# Substitutions in a nanobody designed against a DUF3310 protein

Target, a DUF3310 domain-containing protein (possibly a single domain of it) from a Candidatus Competibacteraceae bacterium: MTTETVNHPKHYQHASGIECWQLSAYMPHPLASALEYVWRYEDKHGAEDLKKARWWLQCWISIECHSRQSLVCEWLARARELAYYETTHEQRLIGRVCSDLADACALGYRAAKPHVERAISDINQEIAVIEGTQPDG

Starting nanobody: QVQLVESGGGLVQSGDSLRLSCTASGRIGKVIYMGWYRQAPGKRRELVADISSSGTANYADSVKGRFTISRDNTKDTVYLQMNSLKPEDTAVYYCNALLDGSIDDYWGKGTQVTVSS

Predicted complex (target, then binder):
């Protein structure tokens, strides 16, 4: 029987022991929103949540010249730890996105955009897998 | 309304090359991503390659080194150069685009590529 408090909701925990807020609380809002949707899509709305995540990443790209985040060492290290965990386990989307966002933030604005674009590509691929079982469209 | 029109598909022999193109037209804004997916009978749709407006390209492992994606942003056109084609590359190839500000992707109707041994 779980003794988890309301302060640690289960759908925001990762098998590595990292919790979503330990990343998202330190990120610019568009990246944090995208991360949260990618974190929970399997428990919530699937492809709809991923489309929202993708939309938030597009928003970040659109305002990049006005919004350079200050890197917080802990969120970057935690994102890389989660990504590494996934490379040795189920290789879920959250691991790839965490790796891409960590790379984006570590390299500064001019080098960051291709990494956020890679996160979008990873999200696109998952959406296509989810929706590709209905080839009518 | 946005339309994606593919061209360049066909029947070729193993080892041949083909070049696919896809043009986005209609009432379009900035195209952020364009790319190619493929679907063989009885299989799921899978990524072949995509490319962002900044030129960031991604490839499926099965086509790396054989296929090259490129885009002409002034014409909203994406190209897929497919070299050293194999029978397992046989599929319908679909053009895909993501527009700035759009929640949903746009898809072409597909073009058949058939590689005989």
């Amino acid at each position: 029987m779980t003794t988890e408090t309301v302060n640690h909701p289960k759908h925001y925990q990762h098998a590595s022991g990292i919790e979503c807020w330990q990343l998202s609380a330190y990120m610019p809002h568009p990246l944090a929103s995208a991360l949260e949707y990618v974190w929970r899509y399997e428990d919530k709305h699937g492809a709809e949540d991923l489309k929202k995540a993708r939309w938030w990443l597009q928003c970040w790209i659109s305002i990049e010249c006005h919004s350079r985040q200050s890197l917080v060492c802990e969120w970057l290290a935690r994102a890389r730890e989660l990504a590494y965990y996934e490379t040795t386990h189920e290789q879920r989307l959250i691991g790839r996105v965490c790796s891409d966002l960590a790379d984006a933030c570590a390299l500064g604005y001019r080098a960051a955009k291709p990494h956020v674009e890679r996160a979008i590509s990873d999200i696109n691929q998952e959406i296509a897998v989810i929706e590709g079982t209905q080839p009518d469209g | 309304q946005v339309q994606l029109v593919e061209s360049g598909g066909g029947l070729v022999q193993s080892g041949d090359s083909l070049r696919l193109s896809c043009t986005a037209s209609g009432r379009i804004g900035k195209v952020i991503y364009m790319g190619w997916y493929r679907q063989a009978p009885g299989k799921r749709r899978e990524l072949v390659a995509d490319i962002s407006s900044s030129g960031t390209a991604n490839y499926a492992d099965s086509v790396k080194g054989r296929f090259t994606i490129s885009r002409d942003n002034t014409k909203d056109t994406v190209y897929l150069q497919m070299n050293s084609l194999k029978p397992e590359d046989t599929a319908v190839y679909y053009c895909n685009a993501l527009l700035d500000g759009s929640i949903d992707d746009y898809w072409g109707k597909g073009t058949q590529v058939t590689v005989s041994s």

Residues are numbered sequentially along each chain, without an antibody numbering scheme. Every structure and outcome here was computed, and none was measured.

The site was largely helical. On one side, target K51, R54, W55 and Q58 faced the binder's CDR3, with Q58 also meeting I32 of CDR1. On the other, target E117, I120 and S121 met Y33 of CDR1 and a group of polar CDR2 residues. Binder framework residues Y37 and L47 rested against target A128 and Q125. The starting design served as the first running best.

## 1. Y33W, S52K, D105Y

The variant combining Y33W, S52K and D105Y was strongly disfavored by the calculation. Binder Y33 had lain against target E117, I120 and S121 and hydrogen-bonded to the E117 backbone. Binder S52 had also bonded to E117, while D105 formed a salt bridge with target R54.

No reliable pose emerged. Crowding near E117 or loss of the charge pair could have been responsible, but the effects could not be separated.

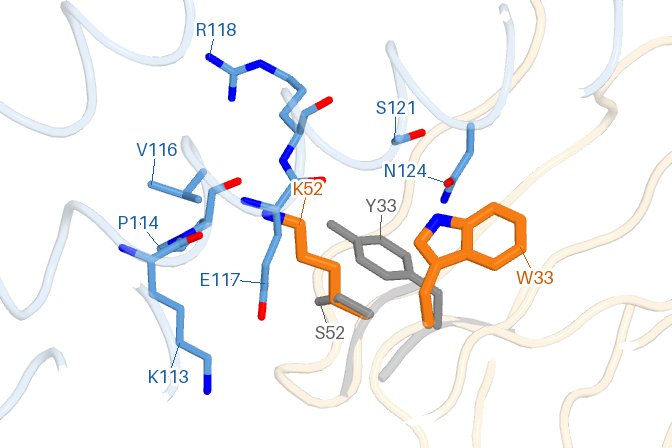
Y33W and S52K laid onto the earlier pose near target E117 and S121, with old side chains gray, new ones orange and target residues blue. Here and below, any dashes link polar atoms that lie close in one sampled model; the text goes by what most predictions agree on, which may be fewer bonds.

## 2. I32F, S54D, I103F

With I32F, S54D and I103F, predicted binding was greatly reduced. Binder I32 had touched target Q58, binder S54 had hydrogen-bonded to target E117, and binder I103 had sat against target K51 and W55. The variant could not be placed with confidence. The phenyl rings may have been too bulky, or the aspartate may have repelled E117.

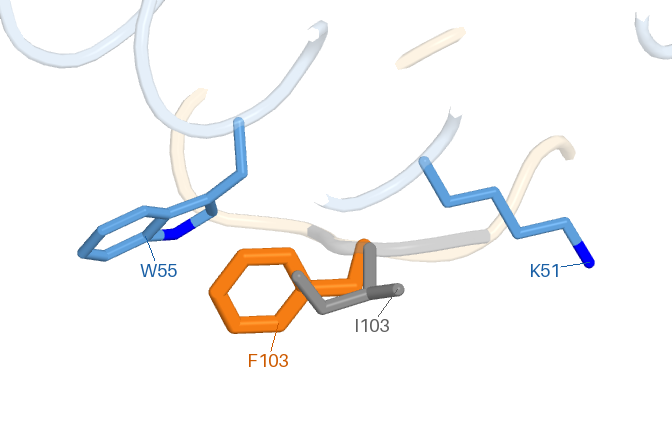
I103F overlaid on the earlier pose beside target K51 and W55.

## 3. I32N

The CDR1 substitution I32N left predicted binding essentially unchanged and was not kept. Asparagine replaced isoleucine's packing against target Q58 with a hydrogen bond, and binder R44 gained contact with target T133. The polar interaction apparently offered about as much as the nonpolar one.

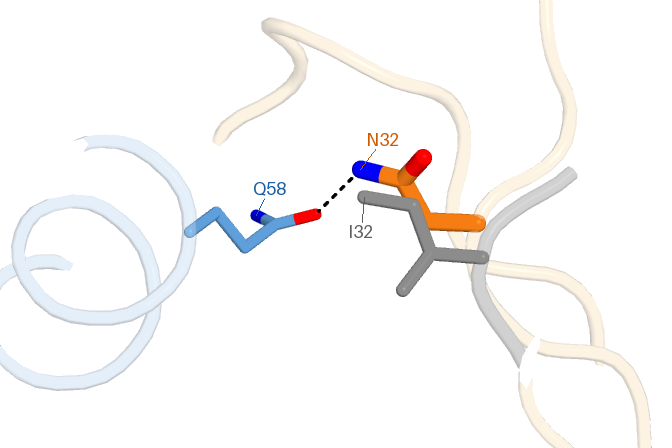
I32N beside target Q58.

## 4. S54D

On its own, S54D in CDR2 was predicted to be very harmful. The serine hydroxyl had hydrogen-bonded to target E117, whereas the variant had no dependable pose. A charged aspartate cannot donate that bond and would probably repel the glutamate. This substitution could have sufficed to sink variant 2, leaving its two phenylalanines unjudged.

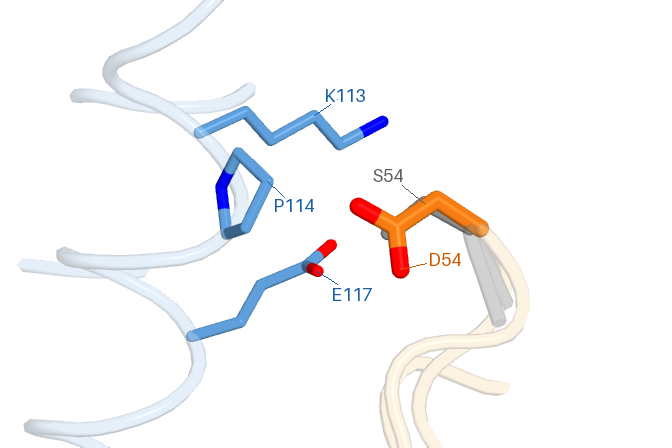
S54D overlaid on the earlier pose near target K113, P114 and E117.

## 5. L98Q

The calculation strongly disfavored L98Q in CDR3. Leucine had packed against target R54 and Q58, and with glutamine the binding arrangement became uncertain. Both target side chains have nonpolar stems beneath their polar tips, which may suit leucine better than an amide needing hydrogen-bond partners.

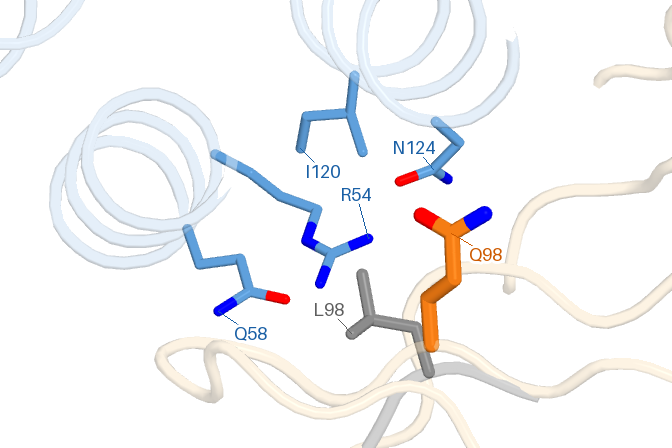
L98Q overlaid on the earlier pose among target R54, Q58, I120 and N124.

## 6. Y33D

Y33D sharply reduced predicted binding. The CDR1 ring that had covered target E117, I120 and S121 was gone, and no trustworthy pose remained. Aspartate probably left that surface unfilled while bringing negative charge toward E117.

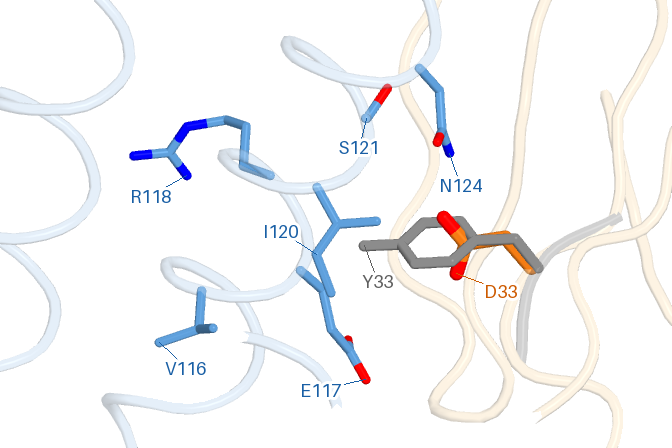
Y33D overlaid on the earlier pose near target E117, I120 and S121.

## 7. G101L, S102A, D105E

The CDR3 substitutions G101L, S102A and D105E were together predicted to be very harmful. Binder G101 and S102 had only grazed target W55 and Q58, while binder D105 had paired with target R54. The new contacts could not be read with confidence. Losing glycine may have restricted the loop's shape, or the longer glutamate may have misplaced its charge.

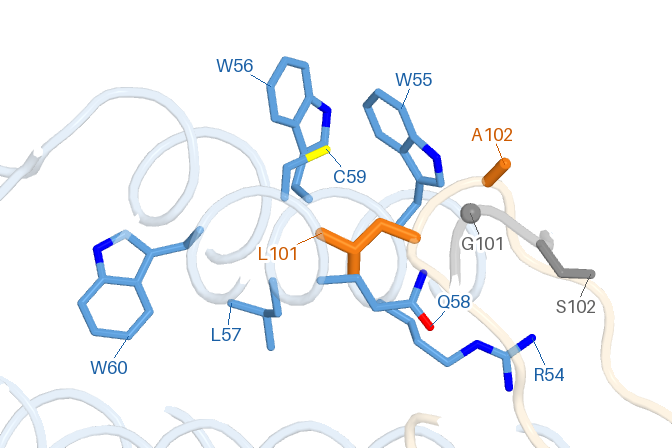
G101L and S102A overlaid on the earlier pose near target W55 and Q58.

## 8. Y33K

Y33K was heavily disfavored by the calculation. Tyrosine's contacts with target E117, I120 and S121 again gave way to an uncertain pose, even though lysine complements the charge of E117. Since both charges fared badly at binder position 33, loss of the ring's packing seemed the likelier common cause. The starting design remained the running best.

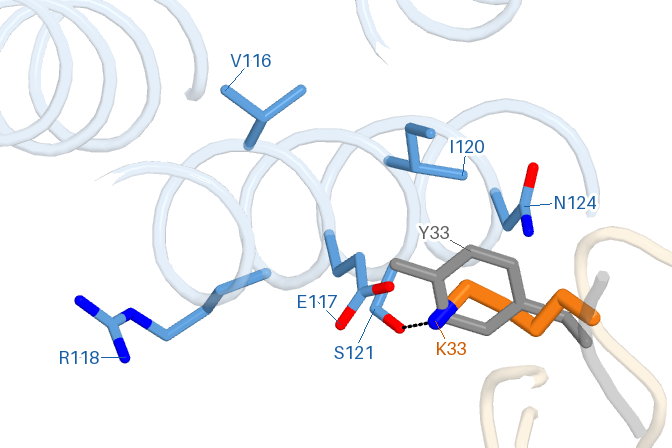
Y33K near target E117, I120 and S121.

## 9. Y33F, D100F, S102E

Y33F, D100F and S102E improved predicted binding, and this variant became the running best. Binder F33 still lay against target E117 and I120, without tyrosine's hydrogen bond or its S121 contact, so the hydroxyl appeared dispensable here.

In CDR3, F100 brushed target Q58 and S62, where aspartate had brushed only S62, and E102 made no persistent contact. Binder K30 also no longer sat near the like charge of target K113. These modest changes did not clearly explain the gain or single out one substitution.

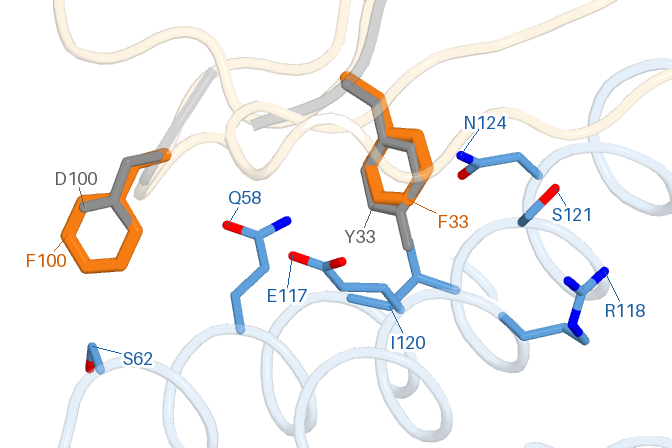
Y33F and D100F with target Q58, S62, E117 and I120.

## 10. S52I, S54T, L99M

Adding S52I, S54T and L99M reduced predicted binding, and they were dropped. Binder I52 packed against target P114 and E117, and T54 against P114, but the hydrogen bonds to E117 from binder positions 52, 54 and 56 all disappeared. Binder M99, like leucine, only skimmed target Q58.

Packing shifted elsewhere too, with binder F33 trading target E117 for N124 and binder I103 losing target K51. The new contacts probably did not compensate for stripping a carboxylate of its hydroxyl partners.

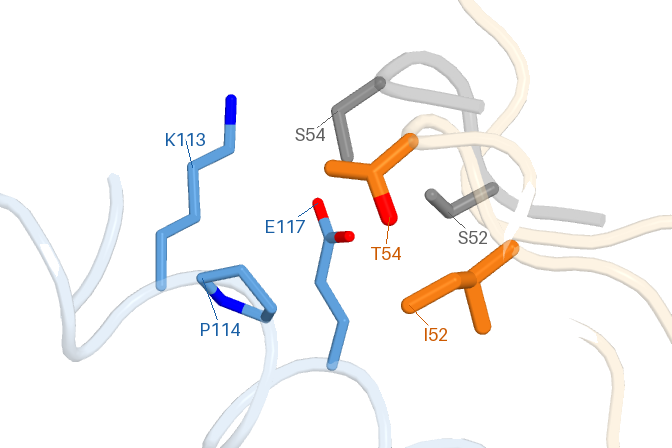
S52I and S54T near target K113, P114 and E117.

## 11. I32N

Applied to the running best from variant 9, I32N was favored by the calculation and carried forward. Asparagine again hydrogen-bonded to target Q58. Binder L98 also gained packing against Q58, and binder T56 against target P114 and E117.

In this background isoleucine had hardly reached Q58, so there may have been less to give up than in variant 3. The value of the same substitution depended on the surrounding sequence.

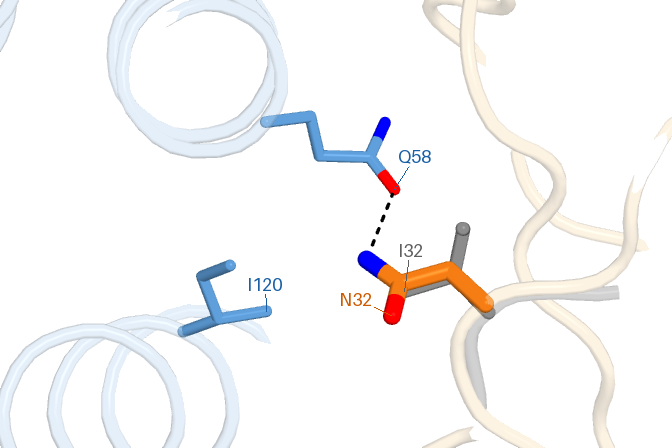
I32N with target Q58 and I120.

## 12. L98I, D104N, D105Y

Predicted binding was greatly reduced by L98I, D104N and D105Y in CDR3. Both salt bridges, to target K51 and R54, were lost: binder N104 only grazed R54, and Y105 lay against target I127. Binder I98 kept contact with target R54 but exchanged Q58 for N124, and binder I103 lost target W55. Removing both acids opposite a basic patch was a plausible cause, although the altered packing may have contributed.

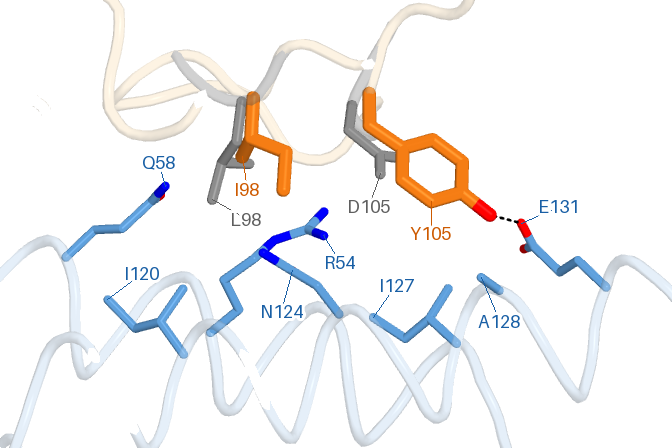
D105Y and L98I near target R54, Q58, N124 and I127.

## 13. S52A, S53D, N58F

The CDR2 combination S52A, S53D and N58F was predicted to be helpful and became the running best. Binder N58 had scarcely touched target R118 and S121, whereas F58 packed against both and against E117. Binder A52 stayed against target E117 but gave up its hydrogen bond. Binder D53 put a like charge near E117, where serine had made no lasting contact.

Binder T56 and L98 lost some packing as well. The ring's broad contact may have outweighed these costs, though no variant tested it alone.

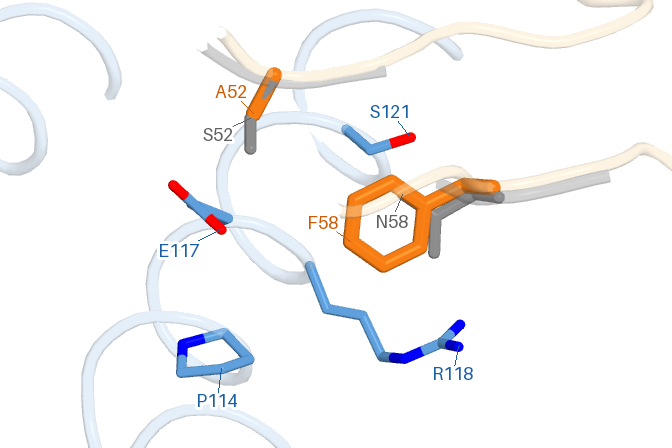
N58F and S52A with target P114, E117, R118 and S121.

## 14. F33I, A52T, F100D

F33I, A52T and F100D were strongly disfavored by the calculation. Binder F33 had packed against target E117 and I120, but I33 merely brushed target N124. Binder F100, by now settled against target Q58 and I61, gave way to an aspartate with only glancing contacts.

Binder T52 still touched target E117, but the hydrogen bonds from binder N32 to target Q58 and from binder T56 to E117 were lost. Removing both rings plausibly loosened both sides of the interface.

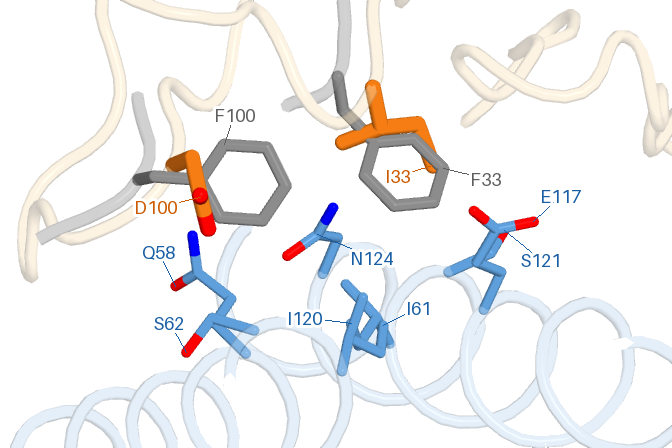
F33I and F100D with target Q58, I61, E117 and I120.

## 15. V31I, F100L, E102Q

The variant with V31I, F100L and E102Q had reduced predicted binding and was not kept. Binder L100 retained contact with target Q58 but lost I61. Binder position 31 still had no stable contact, and Q102 only skimmed target W55 and Q58. Binder G101 gained a backbone hydrogen bond to Q58, which may not have offset leucine's shorter reach.

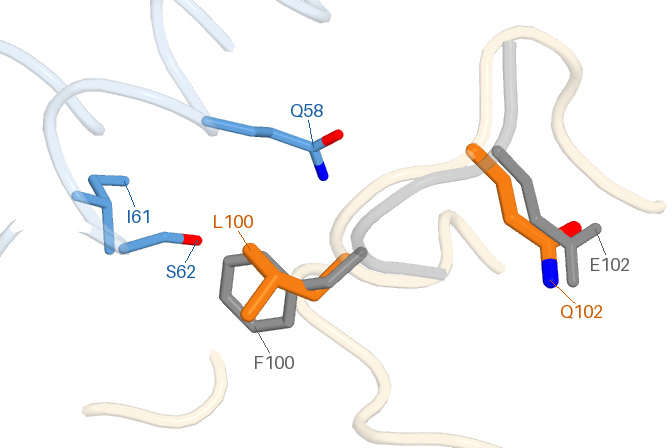
F100L and E102Q near target Q58, I61 and S62.

## The final design

The overall best was variant 13: QVQLVESGGGLVQSGDSLRLSCTASGRIGKVNFMGWYRQAPGKRRELVADIADSGTAFYADSVKGRFTISRDNTKDTVYLQMNSLKPEDTAVYYCNALLFGEIDDYWGKGTQVTVSS

It carried I32N, Y33F, S52A, S53D, N58F, D100F and S102E. Its predicted binding was greatly improved over the start, and its interface was modelled with confidence.

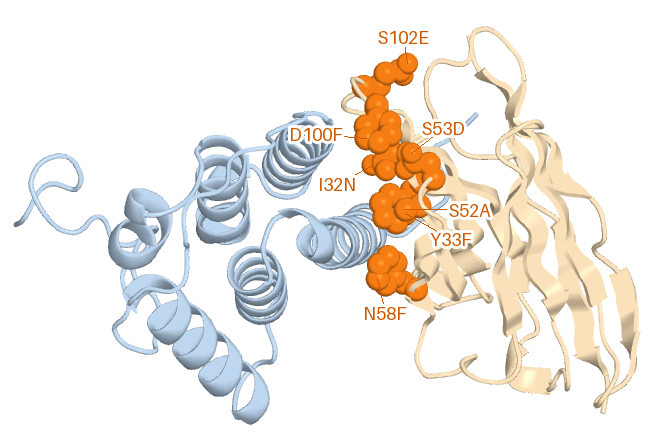
The final complex, with the target pale blue, the binder pale orange and side chains differing from the start as orange spheres.

## What the predictions favor

Around target E117, the predictions favor aromatic packing combined with small hydrogen-bond donors. Binder F33 covered target E117 and I120, binder F58 covered target E117, R118 and S121, and binder S54 and T56 offered hydroxyls to E117.

Along target K51 to I61, they favor acids beside nonpolar packing. Binder D104 and D105 paired with target K51 and R54, while binder L98, I103 and F100 lay against target R54, W55 and I61, respectively. An amide at binder position 32, bonded to target Q58, helped in one background and was neutral in another.

The clearest things to avoid, each tested alone, are aspartate or lysine at binder position 33, aspartate at 54 and glutamine at 98. Combined substitutions also argue, less directly, against bulky residues at 52, replacing the ring at 100 and neutralizing the acids at 104 and 105.